# A nanobody interface on a DUF7673 domain

An arginine on one helix of the target, a DUF7673 domain-containing protein from Pseudomonadota, offered a nanobody both a positive charge and a long aliphatic stem. All structures and binding effects described here were a model's estimates, presumably reasonable but never measured.

Target sequence: MSLIPDHGGELEGMRRRKSESTAKGGKAFLRLLSLAEAGDSGQHHTVARFIASTYKGQDFPYDLYNLRLVDVAIGDDMLTRLDALRWAQVDLHTLVTDGDQRIRAVLTRWDI

Starting nanobody: EVQLVESGGGLVQAGGSLRLSCVASGITSDNDPLAWYRQPPGNERDWVATIIDDLTGYADSVKGRFTVSRDNAKNTLYLQMNSLEPEDTATYYCWDTIDKIWGQGTLVTVSS

Backbone model:
């Protein structure tokens, strides 16, 4: 039993943390996906490669120094997406209508 | 301990509608990713729909016909099923991906 007052104990606190991180990560993912679908610059290519790596990491390894090649707001979304990756048990592409198809289109668009 | 209880299943004619409910009890979070799965007779469970916060995603087979929603005040997940087809016949389960728990299921039978 948790003795720390955090809305019903330590177990509830950890579950809430996982859930909130997953929700924020899903929204961050949607923003990043939209950028990779619409953009035409080098930083949007960097975002597309990031999306590939969080979709199928073994097929698409990612150079972490790429976090320095994007605007701060985009990098913040990448970090938020990564936080969800360690916690979430759901594939984030299931949170968006046609998510798998949209990701595959991004990979094709950027020749990844 | 978290428990999920589905209801609303039954026999319905093709073209008809049903609304399934999944009531969560115990400690939950408004942001938990919740999902509907279905298991057709003699087959494995297939993903149907997922909701996290205000994001929704659907399997291709149910897009435009099914709508997932959530009422956090009642701790209830809903699946509105319209334009039902015999292929929708299955036991429908809700799933909490954070706690990794299933409900007991509710049977939907769609007759031609």
């Amino acid at each position: 039993m948790s003795l720390i007052p955090d809305h019903g104990g330590e177990l509830e606190g950890m579950r809430r943390r996982k859930s909130e991180s997953t929700a924020k990560g899903g929204k961050a993912f949607l923003r990043l996906l939209s950028l990779a679908e619409a953009g035409d610059s080098g930083q949007h290519h960097t975002v597309a490669r990031f999306i590939a790596s969080t979709y199928k990491g073994q097929d698409f390894p990612y150079d972490l120094y790429n976090l320095r090649l994007v605007d701060v707001a985009i990098g913040d979304d990448m970090l938020t997406r990564l936080d969800a990756l360690r916690w979430a048990q759901v594939d984030l592409h299931t949170l968006v209508t046609d998510g798998d198809q949209r990701i595959r289109a991004v990979l094709t668009r950027w020749d990844i | 301990e978290v428990q999920l209880v589905e209801s609303g299943g039954g026999l319905v004619q093709a073209g008809g509608s049903l609304r399934l409910s999944c009531v969560a009890s115990g400690i939950t979070s408004d942001n938990d990713p919740l999902a509907w799965y279905r298991q057709p007779p003699g087959n494995e469970r297939d993903w149907v729909a997922t909701i996290i916060d205000d994001l929704t995603g659907y399997a291709d087979s149910v897009k435009g016909r099914f709508t997932v929603s959530r009422d956090n005040a009642k701790n209830t997940l809903y699946l509105q099923m319209n334009s039902l087809e015999p292929e929708d016949t299955a036991t429908y389960y809700c799933w909490d991906t954070i706690d990794k728990i299933w409900g007991q299921g509710t049977l939907v039978t769609v007759s031609s």

Numbering runs sequentially along each chain, without an antibody scheme. That arginine, Arg15, initially formed salt bridges with the binder's Asp32 and Asp99. The site continued along the helical surface to Lys27 and across to a second segment bearing Val90 and Leu95. Each mutant was made from, and compared with, the best design so far, called the incumbent.

## CDR2 and CDR3 around the target's Leu95

Carrying the CDR2 swaps T56I and G57H, the binder was predicted to attach less firmly. Both original residues had grazed the target's Leu95 to Thr97, and the mutant could not be placed reliably. Larger side chains may have crowded this stretch, though neither swap was tested alone.

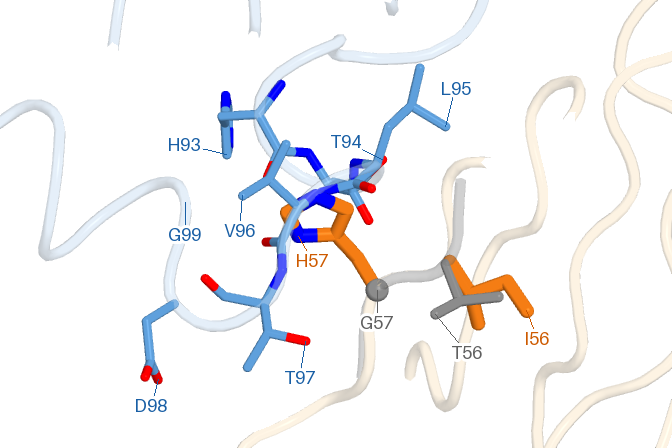
T56I and G57H overlaid on the earlier pose near target His93 to Gly99, with old side chains gray, new ones orange and target residues blue. Only one of the repeated predictions is pictured each time, with dashes for its possible hydrogen bonds; the description keeps to bonds found in a majority of the models.

For predicted binding, the CDR2 pair T50V and D54Y was harmful. The binder's Thr50 had rested on the target's Leu95, and its Asp54 had lain just within reach of Lys27. The mutant's pose was uncertain, leaving open whether the lost hydroxyl, the lost charge or the added bulk mattered.

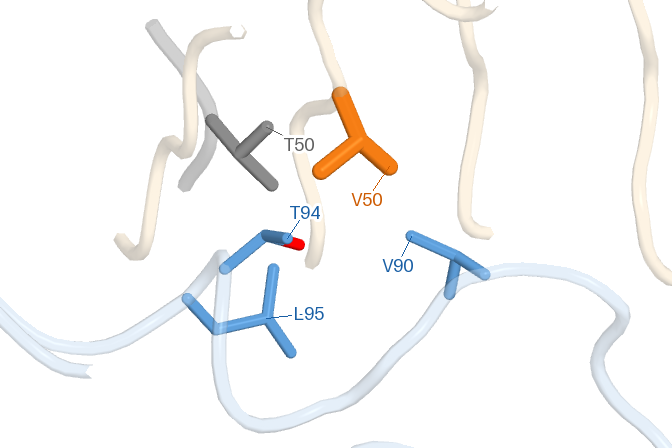
T50V beside target Val90, Thr94 and Leu95.

With T97V and I98L in CDR3, the complex was expected to form far more readily, and this mutant became the incumbent. Binder residue 97 shifted from the target's Val90 to Leu95, a plausible partner once a methyl had replaced its hydroxyl. The new Leu98 kept the isoleucine's contacts with target Arg15, Lys18 and Ser19 and added Gln89. CDR1 contacts also rearranged, and neither swap could be credited separately.

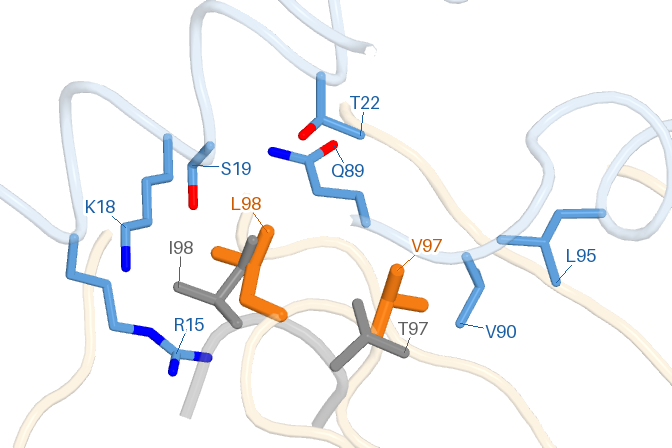
T97V and I98L among target Arg15, Lys18, Ser19, Gln89, Val90 and Leu95.

Bearing T50S in CDR2, the binder was predicted to hold more firmly, and the swap was kept. Serine still touched the target's Leu95, while the binder's Lys100 gained a hydrogen bond to the backbone of target Gln89. Removing a methyl may have let the surfaces settle together.

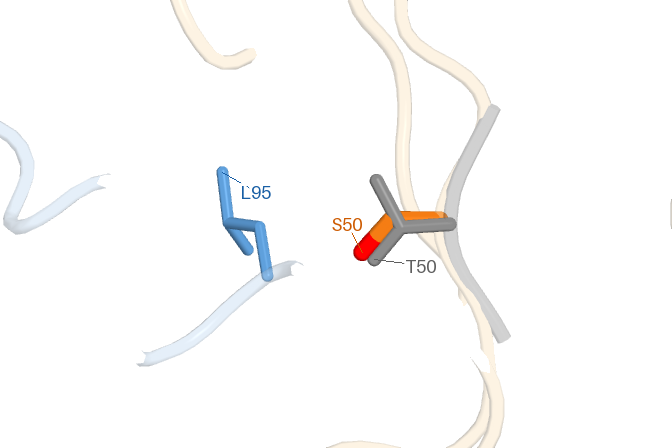
T50S next to target Leu95.

The CDR2 swap L55I was inconsequential for modelled binding and was not adopted. Both isomers lay against the target's Gly26, Lys27 and Leu30, suggesting that branching mattered little there.

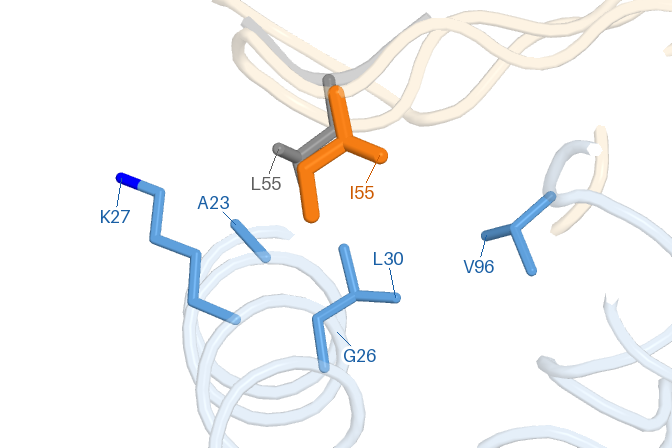
L55I near target Gly26, Lys27 and Leu30.

After V97I in CDR3, the complex was expected to form less readily. In the incumbent, valine touched both Val90 and Leu95 of the target, whereas isoleucine retained only Leu95. The extra carbon apparently fitted poorly between them, so the valine stayed.

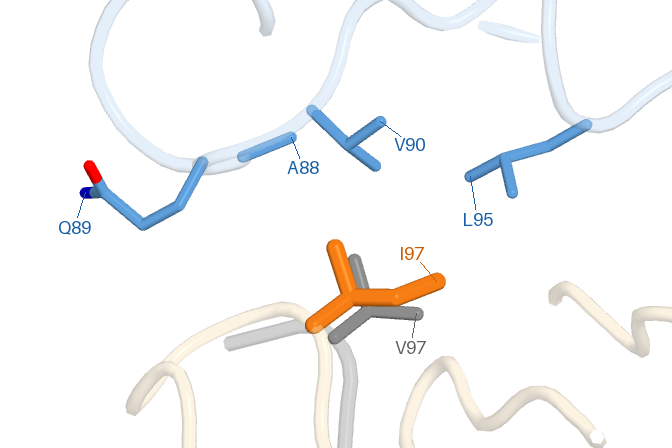
V97I with target Ala88, Gln89, Val90 and Leu95.

Carrying I27Y in CDR1 and I52R in CDR2, the binder was predicted to attach far less firmly. Its Ile27 had covered the target's Leu11, Glu12 and Arg15, and its Ile52 had sat among Thr22, Ala23 and Leu95. No dependable pose emerged. A long cation in that largely nonpolar patch was a plausible cause, but the tyrosine may have contributed.

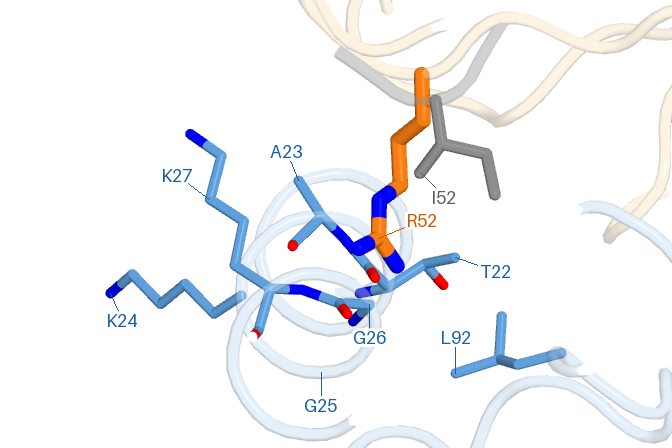
I52R overlaid on the earlier pose, with target Thr22 to Lys27 and Leu92.

For computed binding, Y58L in CDR2 was detrimental. Both residues made the same backbone hydrogen bond to the target's Thr97, so the contacts did not explain the loss.

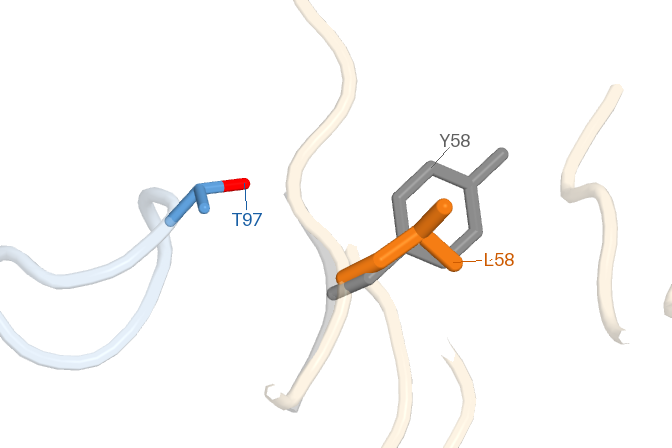
Y58L beside target Thr97.

## CDR1 and the target's Arg15 helix

With I27V in CDR1 and D96L in CDR3, the complex was expected to form less readily. The shorter valine gave up the target's Leu11 and Glu12 and a backbone hydrogen bond to Arg15. Leucine, being uncharged, could not keep the salt bridge that binder Asp96 had made with that arginine. Either loss could have accounted for the result.

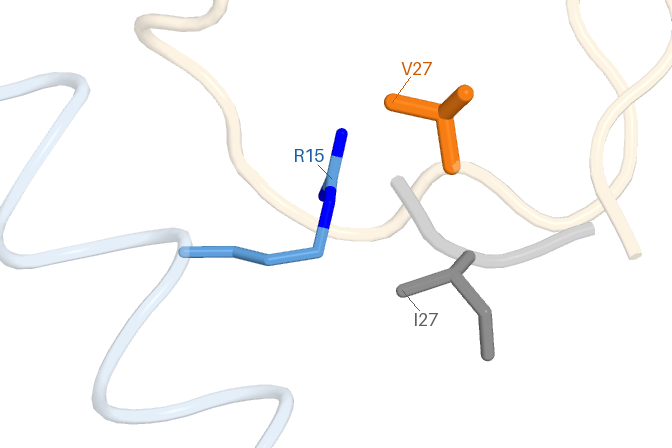
I27V near target Arg15, with the old binder overlaid on the new pose.

Bearing P33A in CDR1, the binder was predicted to hold far less firmly. Proline had pressed against the target's Ser19 and Thr22, while alanine made no lasting contact. The binder's Ser29 and Trp95 also lost contacts, suggesting that the rigid ring both filled space and shaped the loop.

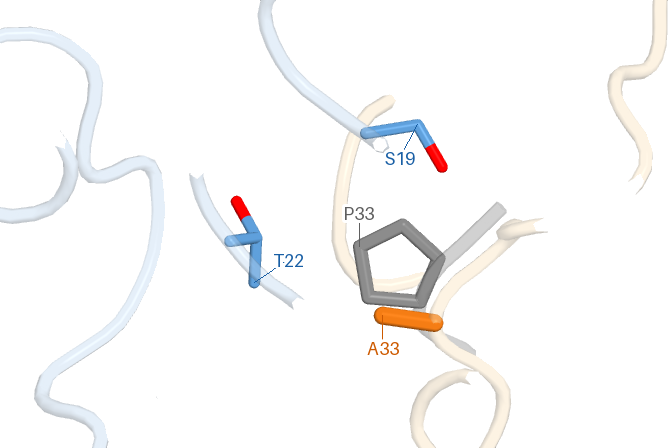
P33A opposite target Ser19 and Thr22.

The CDR1 swap S29T was harmful to modelled binding. Serine had nestled against the target's Arg16, which threonine only brushed, and the binder's Ile27 lost its hold on target Leu11 and Glu12. The added methyl probably displaced the loop.

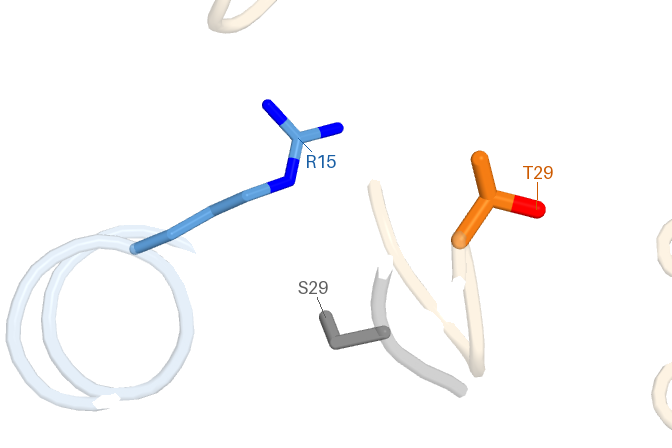
S29T near target Arg15, with the old binder overlaid on the new pose.

Given D32Q in CDR1, the complex was expected to form less readily. Aspartate had made a salt bridge to the target's Arg15 and a hydrogen bond to Ser19. The longer, neutral glutamine merely skimmed both.

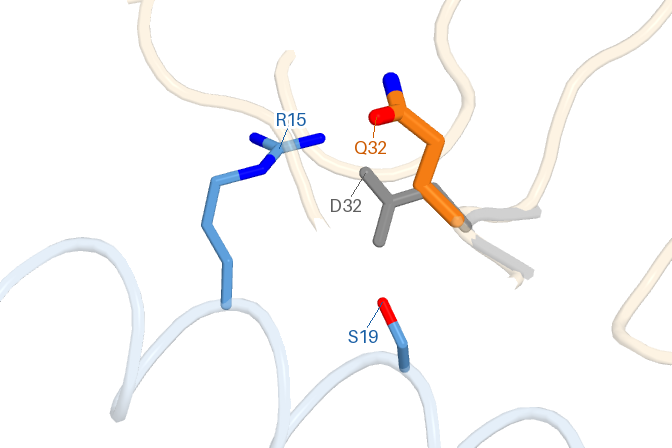
D32Q with target Arg15 and Ser19.

Carrying D32Y at the same position, the binder was predicted to attach less firmly. Tyrosine lay against the target's Arg15 but made neither polar bond, and the contacts of binder Ile27 eroded. Together, these two mutants suggested that the position needed a short acid.

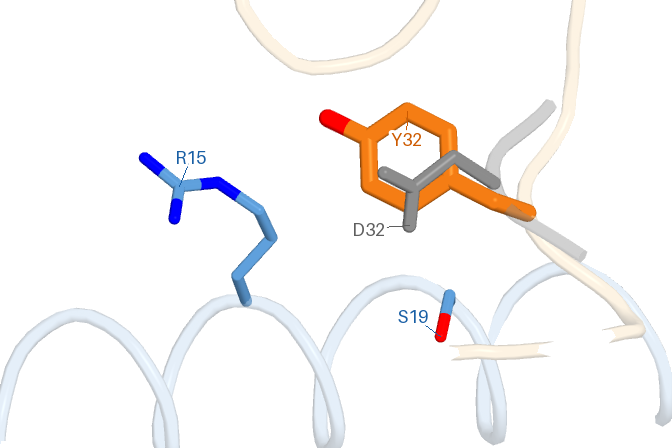
D32Y with target Arg15 and Ser19.

For computed binding, T28N in CDR1 was unfavorable. Threonine had only fleetingly met the target's Glu12 and Arg15, and asparagine met just the latter. Yet the flanking binder residues lost contacts with target Leu11, Arg15 and Arg16, hinting at an effect on loop shape.

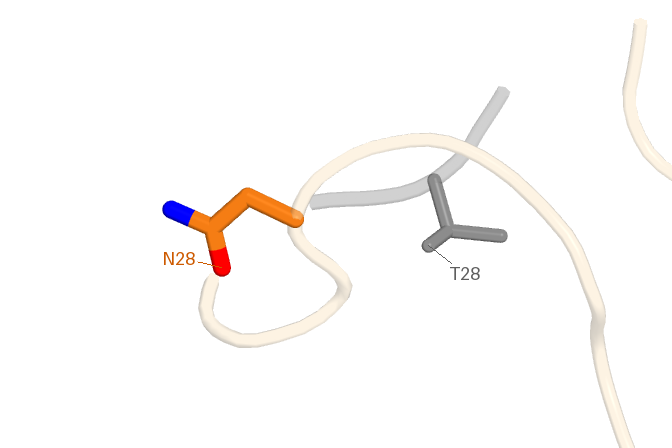
T28N with the old binder overlaid on the new pose and no target residue near enough to draw.

## The target's Val90, Leu95 and adjoining helix

With V97E in CDR3, the complex was expected to form far less readily. Valine had spanned the target's Val90 and Leu95, and the mutant found no convincing pose. Burying a carboxylate against these hydrophobic residues, near the target's Asp91, was probably costly.

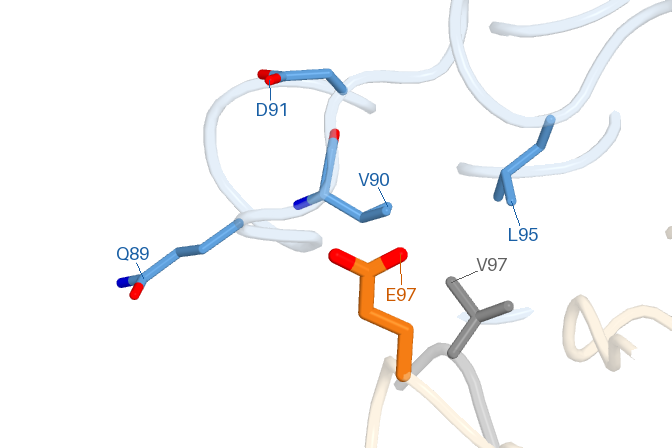
V97E overlaid on the earlier pose, with target Gln89, Val90, Asp91 and Leu95.

Bearing S29I in CDR1 and S50H in CDR2, the binder was predicted to hold far less firmly. The serines had touched the target's Arg16 and Leu95, respectively, and the mutant's placement was unreliable. Serine had outperformed threonine at both positions, so crowding at either was plausible.

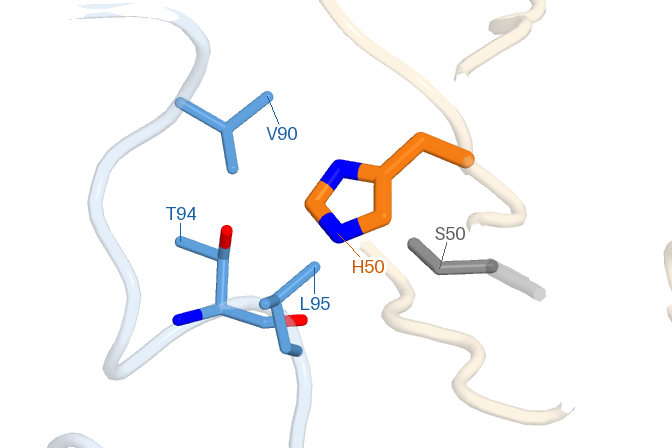
S50H beside target Val90, Thr94 and Leu95.

The CDR3 swap W95M was beneficial for modelled binding, and this mutant became the incumbent. Methionine kept tryptophan's contact with the target's Val90. The binder's Ser50 and Val97 gained hydrogen bonds to the backbone of target Leu95 and Gln89, respectively, although Val97 left Val90 and binder Lys100 released Gln89. A slimmer, flexible side chain may have allowed a closer backbone approach.

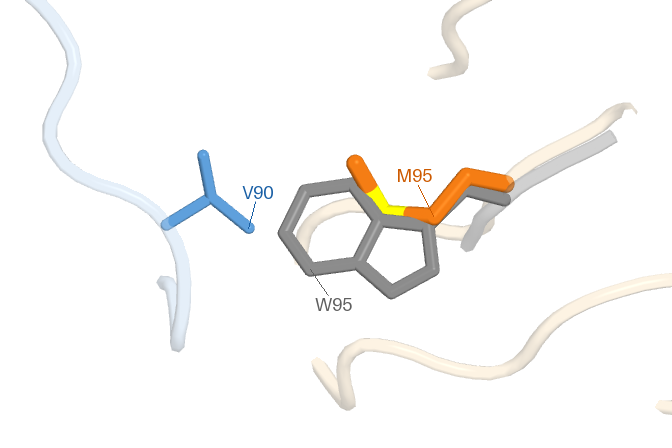
W95M against target Val90.

After I52S in CDR2 and D96Q in CDR3, the complex was expected to form far less readily. These swaps removed the isoleucine facing the target's Thr22, Ala23 and Leu95, and the charge paired with Arg15. No trustworthy pose remained, and the two effects could not be separated.

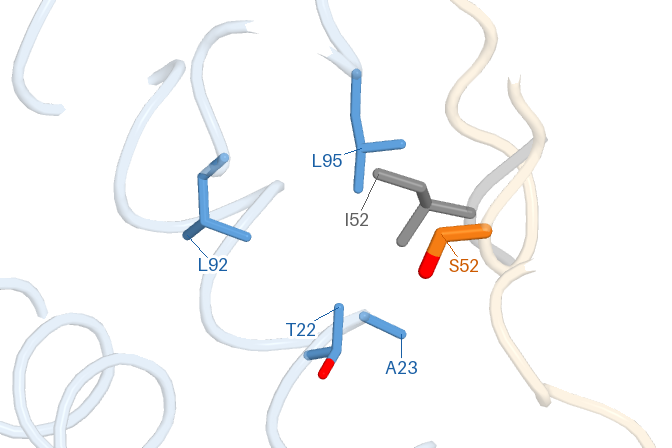
I52S among target Thr22, Ala23, Leu92 and Leu95.

Carrying L55T in CDR2, the binder was predicted to attach about as firmly, and the incumbent stood. Threonine gave up most of leucine's packing on the target's Gly26, Lys27 and Leu30, while binder Ser29 gained a hydrogen bond to target Ser19. Either that gain compensated or the packing had contributed little.

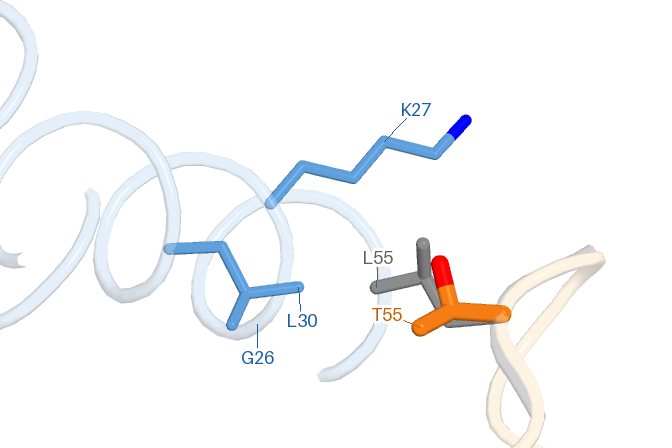
L55T near target Gly26, Lys27 and Leu30.

## What the target wanted

The best design combined T50S, W95M, T97V and I98L. It had a confidently modelled interface and was predicted to bind far better than the starting nanobody.

Final nanobody: EVQLVESGGGLVQAGGSLRLSCVASGITSDNDPLAWYRQPPGNERDWVASIIDDLTGYADSVKGRFTVSRDNAKNTLYLQMNSLEPEDTATYYCMDVLDKIWGQGTLVTVSS

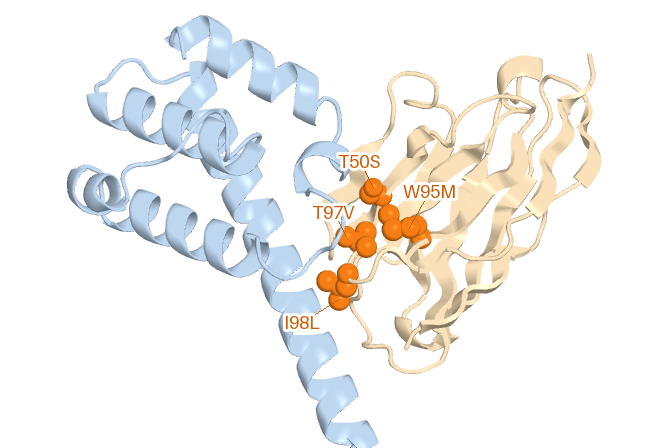
The final complex, with the target pale blue, the binder pale orange and side chains differing from the start as orange spheres.

The predictions favored acids around the target's Arg15, supplied by binder Asp32, Asp96 and Asp99, although only Asp32 was tested alone. Along that helix they favored the binder's Pro33, an unchanged Ile27–Thr28–Ser29 stretch, and Leu98, which arrived together with Val97.

Around the target's Val90 and Leu95, they favored modestly sized binder side chains: serine at 50, methionine at 95 and valine at 97. Binder Ile52 linked this patch to the helix and was replaced only in paired swaps, which fared very poorly. Tyrosine was preferred to leucine at binder position 58, whereas 55 tolerated leucine, isoleucine or threonine.

The changes to avoid, on these predictions, were added bulk at binder positions 29, 50 and 97, an acid at 97, loss of the charge at 32 and replacement of the proline at 33.